The target is a MIR domain-containing protein from Digenea.

Target sequence: MWSLFQLLVVVAIIAEKQVTCGSVFKLVHPDLGIRLHSHEVQYGSGSGQQSVTGVKDAIDGNSYWQVLERNGSPQCIRGRVIKCGQKVRLLHVSTRKFLHSHHFQSPLSGNYEVSAFGEDGVGDEGDDWQVLCDGPHWLRSSRIRLKHISTEGYLHVSGRQYNRPITGQYEISAISRSSGAAYWEASEGVYLKPTQTSAHQNDSGVHDEL

Starting minibinder: MIVKTLAGEIFNIEFKSPRLTEIGRFMLKKYKKGDYDSIKKYIKKNKVSKAELLGIVEFAFGDDMDAYKELRK

All structures and outcomes here are computed, not measured, and come from assessing the interface of each predicted complex.

The first candidate is N12I+S17R. The binder's Asn12, in strand 2, rests against target Lys193 and shares a backbone hydrogen bond with it, while the loop residue Ser17 hydrogen-bonds to target Glu188. Predicted affinity falls, so the starting design remains the parent. The candidate cannot be placed reliably on the target, and either mutation could be responsible.

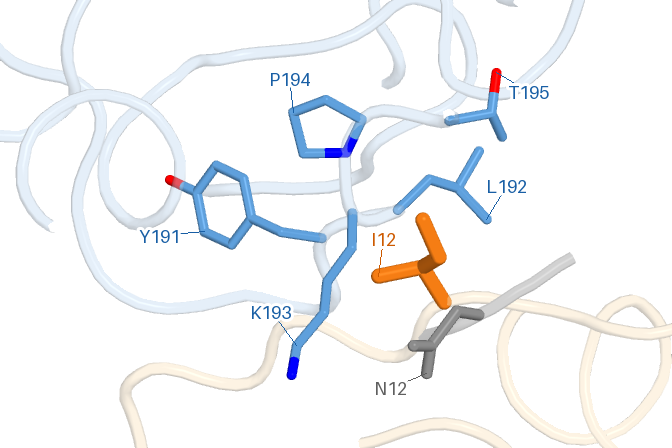
N12I laid onto the parent's pose, with the old side chain gray, the new one orange, and target residues including Leu192 and Lys193 blue. Throughout, dashed lines are the polar contacts of just the one model drawn; the discussion ignores those that don't recur across predictions.

E52I replaces a glutamate in binder helix 3 that lies against target Tyr64. The candidate is a poorer predicted binder and is dropped. Its position on the target is uncertain, so contacts cannot explain the loss, though isoleucine's branched side chain may suit the helix less well.

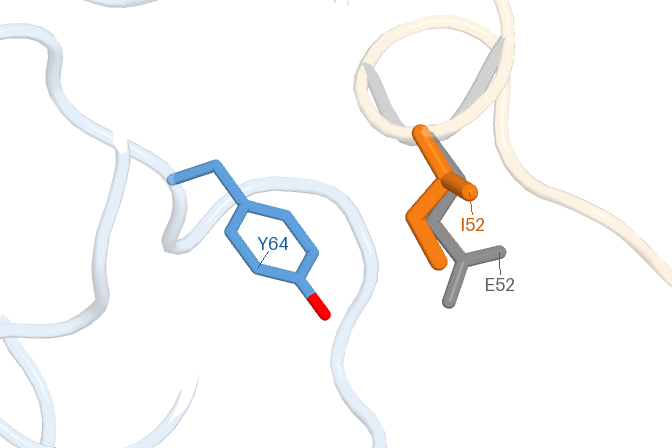
E52I overlaid on the parent's pose, beside target Tyr64.

E14W+A51L enlarges two binder residues. Glu14, in strand 2, pairs its backbone with target Tyr191 and touches Lys193; Ala51, in helix 3, sits against target Tyr64 and Val93. The pair underperforms in silico and is not kept. No dependable pose emerges. Leucine may crowd a space that fits alanine, but its effect cannot be separated from the tryptophan's.

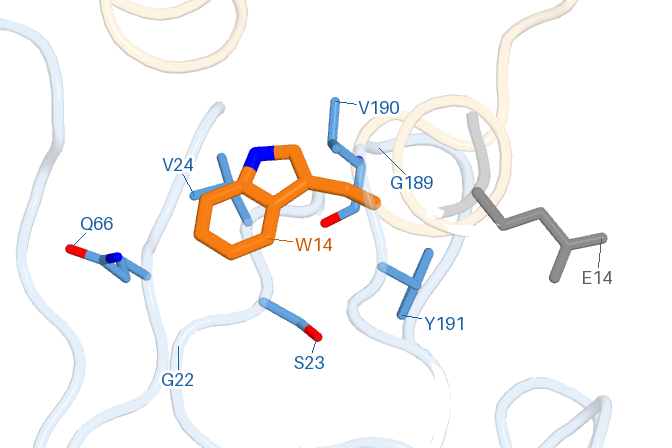
E14W on the parent's pose, with target residues including Gly189, Val190 and Tyr191.

In I13S+F59I, the binder's Ile13 in strand 2 and Phe59 in helix 3 both become smaller. Each touches target Val190, and Phe59 also reaches target Val24 and Leu192. Predicted binding is weaker, and the parent stays. The new contacts are uncertain, but removing nonpolar surface plausibly leaves this hydrophobic patch poorly covered.

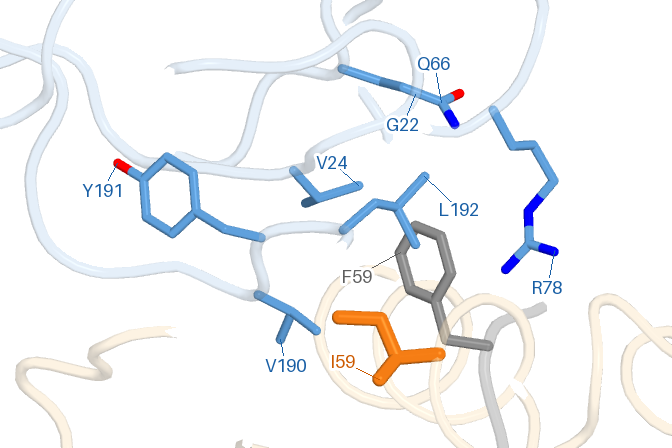
F59I with target residues including Val24, Val190 and Leu192.

F11Q+A51Y changes the binder's Phe11, which lies in strand 2 against target Arg78 and Leu192, along with Ala51, next to target Tyr64 and Val93. The combination is predicted to weaken binding and is set aside. Without a trustworthy pose, a lost aromatic contact at position 11 and excess bulk at position 51 both remain possible causes.

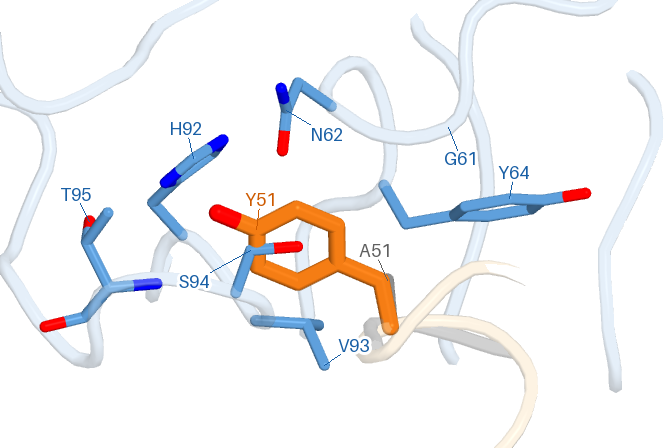
A51Y on the parent's pose, with target residues including Tyr64, Val93 and Ser94.

S17E acts alone on the binder loop serine that hydrogen-bonds to target Glu188. Predicted affinity falls, and serine is retained. The placement is unreliable, but glutamate cannot donate a hydrogen bond as a hydroxyl does and may repel the target's acid. Since the candidate with arginine here also fared poorly, size may matter as well as charge.

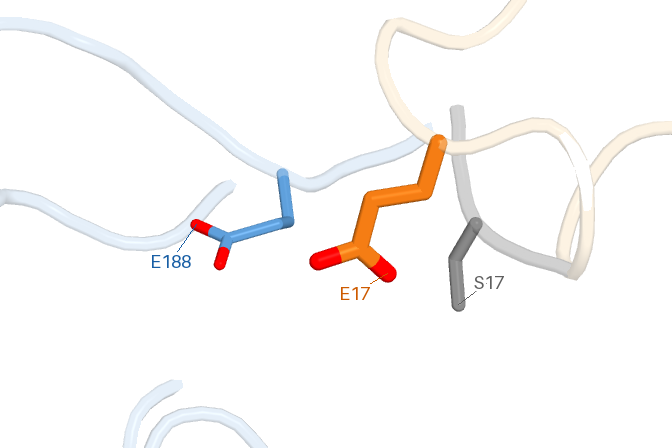
S17E and target Glu188.

E52W puts a large aromatic ring where the binder's Glu52 meets target Tyr64. It underperforms in silico, leaving the parent unchanged. There is no clear pose to inspect. Together with E52I, the result suggests that this helix position prefers its polar residue to a hydrophobic one.

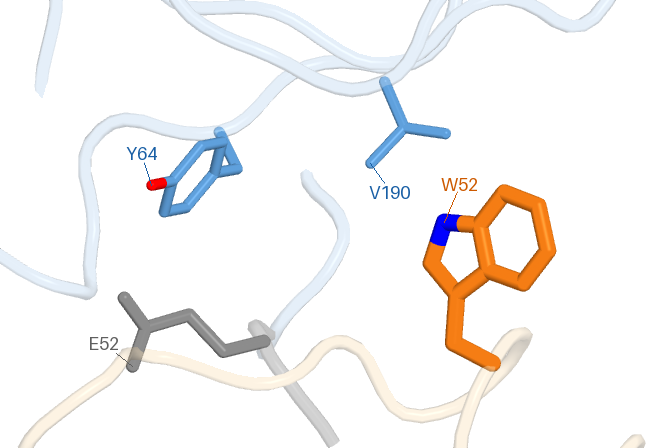
E52W superposed on the parent's pose, with target Tyr64 and Val190.

L20Y alters binder helix 1, where Leu20 nestles against target Tyr64 and Gly189. The result is a poorer predicted binder, which is discarded. Its contacts cannot be read with confidence, but a rigid phenol ring may fit badly in the space leucine occupies.

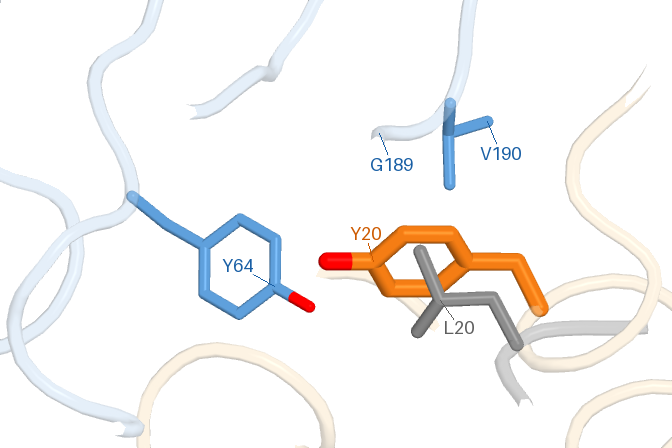
L20Y on the parent's pose, with target Tyr64, Gly189 and Val190.

L20M swaps the same leucine, beside target Tyr64 and Gly189, for a flexible residue of similar size. Predicted binding is again weaker, so Leu20 stays. This pose is also uncertain. Bulk alone cannot account for both results, which hints that leucine's branched shape matters.

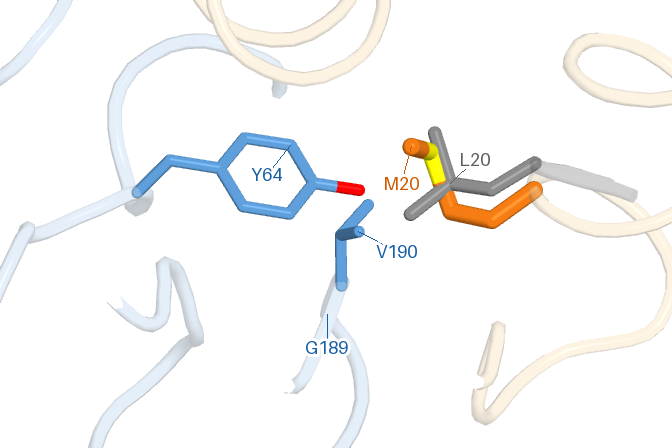
L20M with target Tyr64, Gly189 and Val190.

E14L removes the charge from the binder strand residue that pairs with target Tyr191 and leans on Lys193. The mutation is predicted to weaken binding and is not carried forward. No reliable pose results, and the parent's contacts give no clear reason, since leucine could make the same backbone bond.

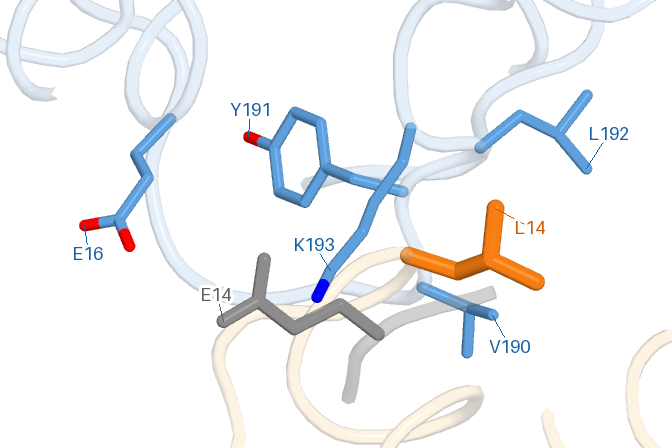
E14L on the parent's pose, with target residues including Glu16, Tyr191 and Lys193.

F11Y adds a hydroxyl to the binder ring that rests on target Arg78 and Leu192. Predicted affinity rises, and this candidate becomes the parent. Tyr11 touches the same residues, so the contacts do not settle why. A ring with a polar tip may suit a site shared by a charged arginine and a nonpolar leucine.

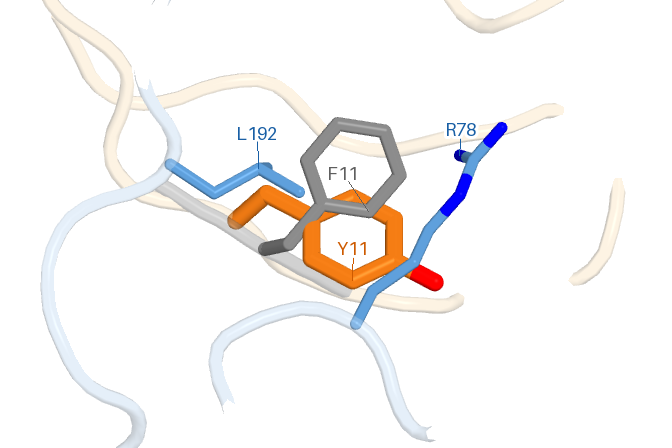
F11Y with target Arg78 and Leu192.

G55I, made on the Tyr11 parent, replaces a glycine in binder helix 3 that has no consistent contact with the target. The candidate is a far better predicted binder and takes over as parent. Ile55 packs against target Val24, Tyr64 and Val190, and the pose shifts. Relative to the previous parent, binder Lys16 gains contact with target Arg140 and binder Ser17 a hydrogen bond to target Glu188, while binder Glu14 loses a salt bridge to Arg140. Isoleucine probably fills a gap over the hydrophobic patch, and replacing a flexible glycine may also steady the helix.

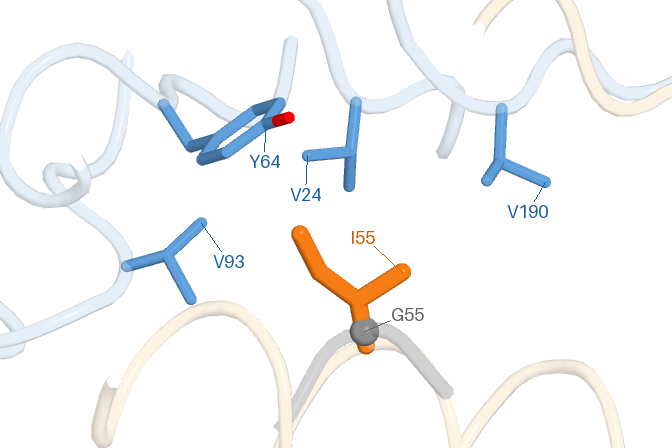
G55I with target Val24, Tyr64, Val93 and Val190.

F59S exchanges the binder ring covering target Val24, Val190 and Leu192 for a small polar side chain. Predicted binding is weaker, and the parent keeps Phe59. Ser59 only grazes Val190. Binder Glu9 and Asp63 gain salt bridges to target Arg78, but binder Tyr11 loses its hydrogen bond to that arginine, and binder Lys50 and Ala51 lose packing against target Ser94 and Tyr64, respectively. The added charge pairs apparently cannot make up for the lost hydrophobic cover.

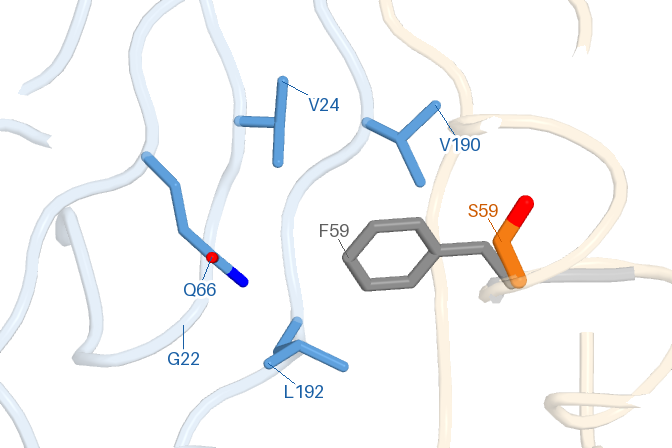
F59S with target residues including Val24, Val190 and Leu192.

I13D+Y31S places an acid at binder Ile13, which in this parent touches target Val190 and Leu192, and shortens binder Tyr31, a helix 1 residue with no lasting target contact. Predicted affinity falls sharply, and neither mutation is kept. In a shifted pose, Asp13 forms a salt bridge with target Lys193, while binder Tyr11 loses its hold on target Arg78 and Leu192. The cost of burying a charge on the hydrophobic patch is a likely cause, though Y31S could contribute by disturbing the binder's fold.

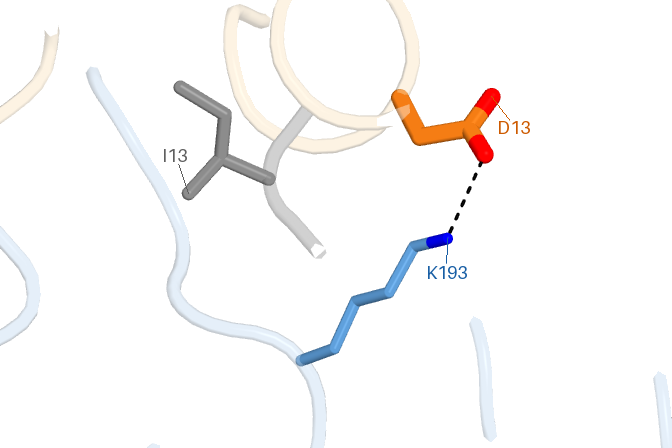
I13D and target Lys193, with the parent laid onto the candidate's pose.

I13V+E14V changes neighbors in binder strand 2. Ile13 lies on target Val190 and Leu192; Glu14 pairs with target Tyr191, touches Lys193 and sits near the like-charged target Glu16. The candidate outperforms the parent in silico and replaces it. The valines preserve the packing and backbone pairing at their positions. Binder Glu9 gains a salt bridge to target Arg78, which loses its hydrogen bond with binder Tyr11 and its packing with binder Glu58; binder Lys50 also stops packing against target Ser94. Relief of charge repulsion may help, but E14L removed the same charge and underperformed, so valine's strong preference for strands may matter more. Neither mutation can be credited alone.

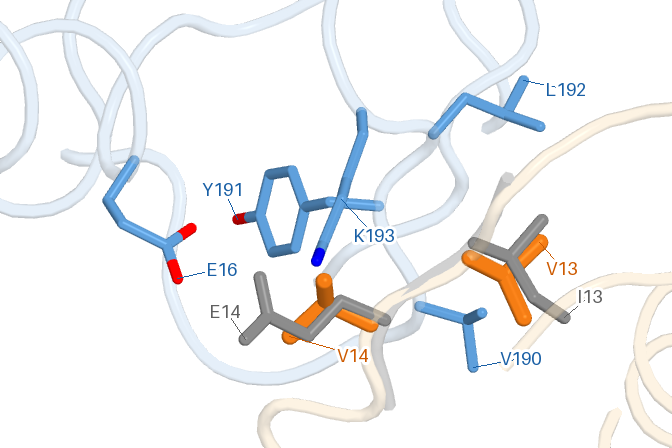
I13V+E14V with target Glu16, Val190, Tyr191, Leu192 and Lys193.

The best design overall carries F11Y+I13V+E14V+G55I. It is a far better predicted binder than the start, with a confidently modelled interface.

Final sequence: MIVKTLAGEIYNVVFKSPRLTEIGRFMLKKYKKGDYDSIKKYIKKNKVSKAELLIIVEFAFGDDMDAYKELRK

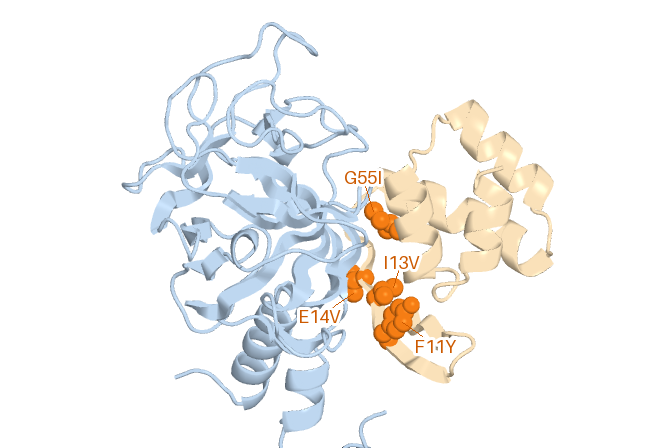
The final complex, with the target pale blue, the binder pale orange, and side chains that differ from the start as orange spheres.

The predictions favor a binder that pairs a strand with the target's backbone at Gly189, Tyr191 and Lys193 and covers the nonpolar surface of target Val24, Tyr64, Val190 and Leu192. On the binder, that cover calls for isoleucine at 55, which gives the largest predicted gain, a large hydrophobic residue such as phenylalanine at 59, and leucine at 20. Valines at 13 and 14 suit the strand when introduced together. At the polar rim, the favored design sets Tyr11, Glu9 and Glu58 around target Arg78 and keeps Ser17 bonded to target Glu188.

The predictions argue against serine at binder position 59, an acid at 17, leucine at 14, tyrosine or methionine at 20, and bulky hydrophobic residues at 52. Polar residues at 13 and large residues in place of Ala51 also look best avoided, although that evidence comes only from paired mutations. Above all, they disfavor giving up cover of the hydrophobic patch, even in exchange for new salt bridges.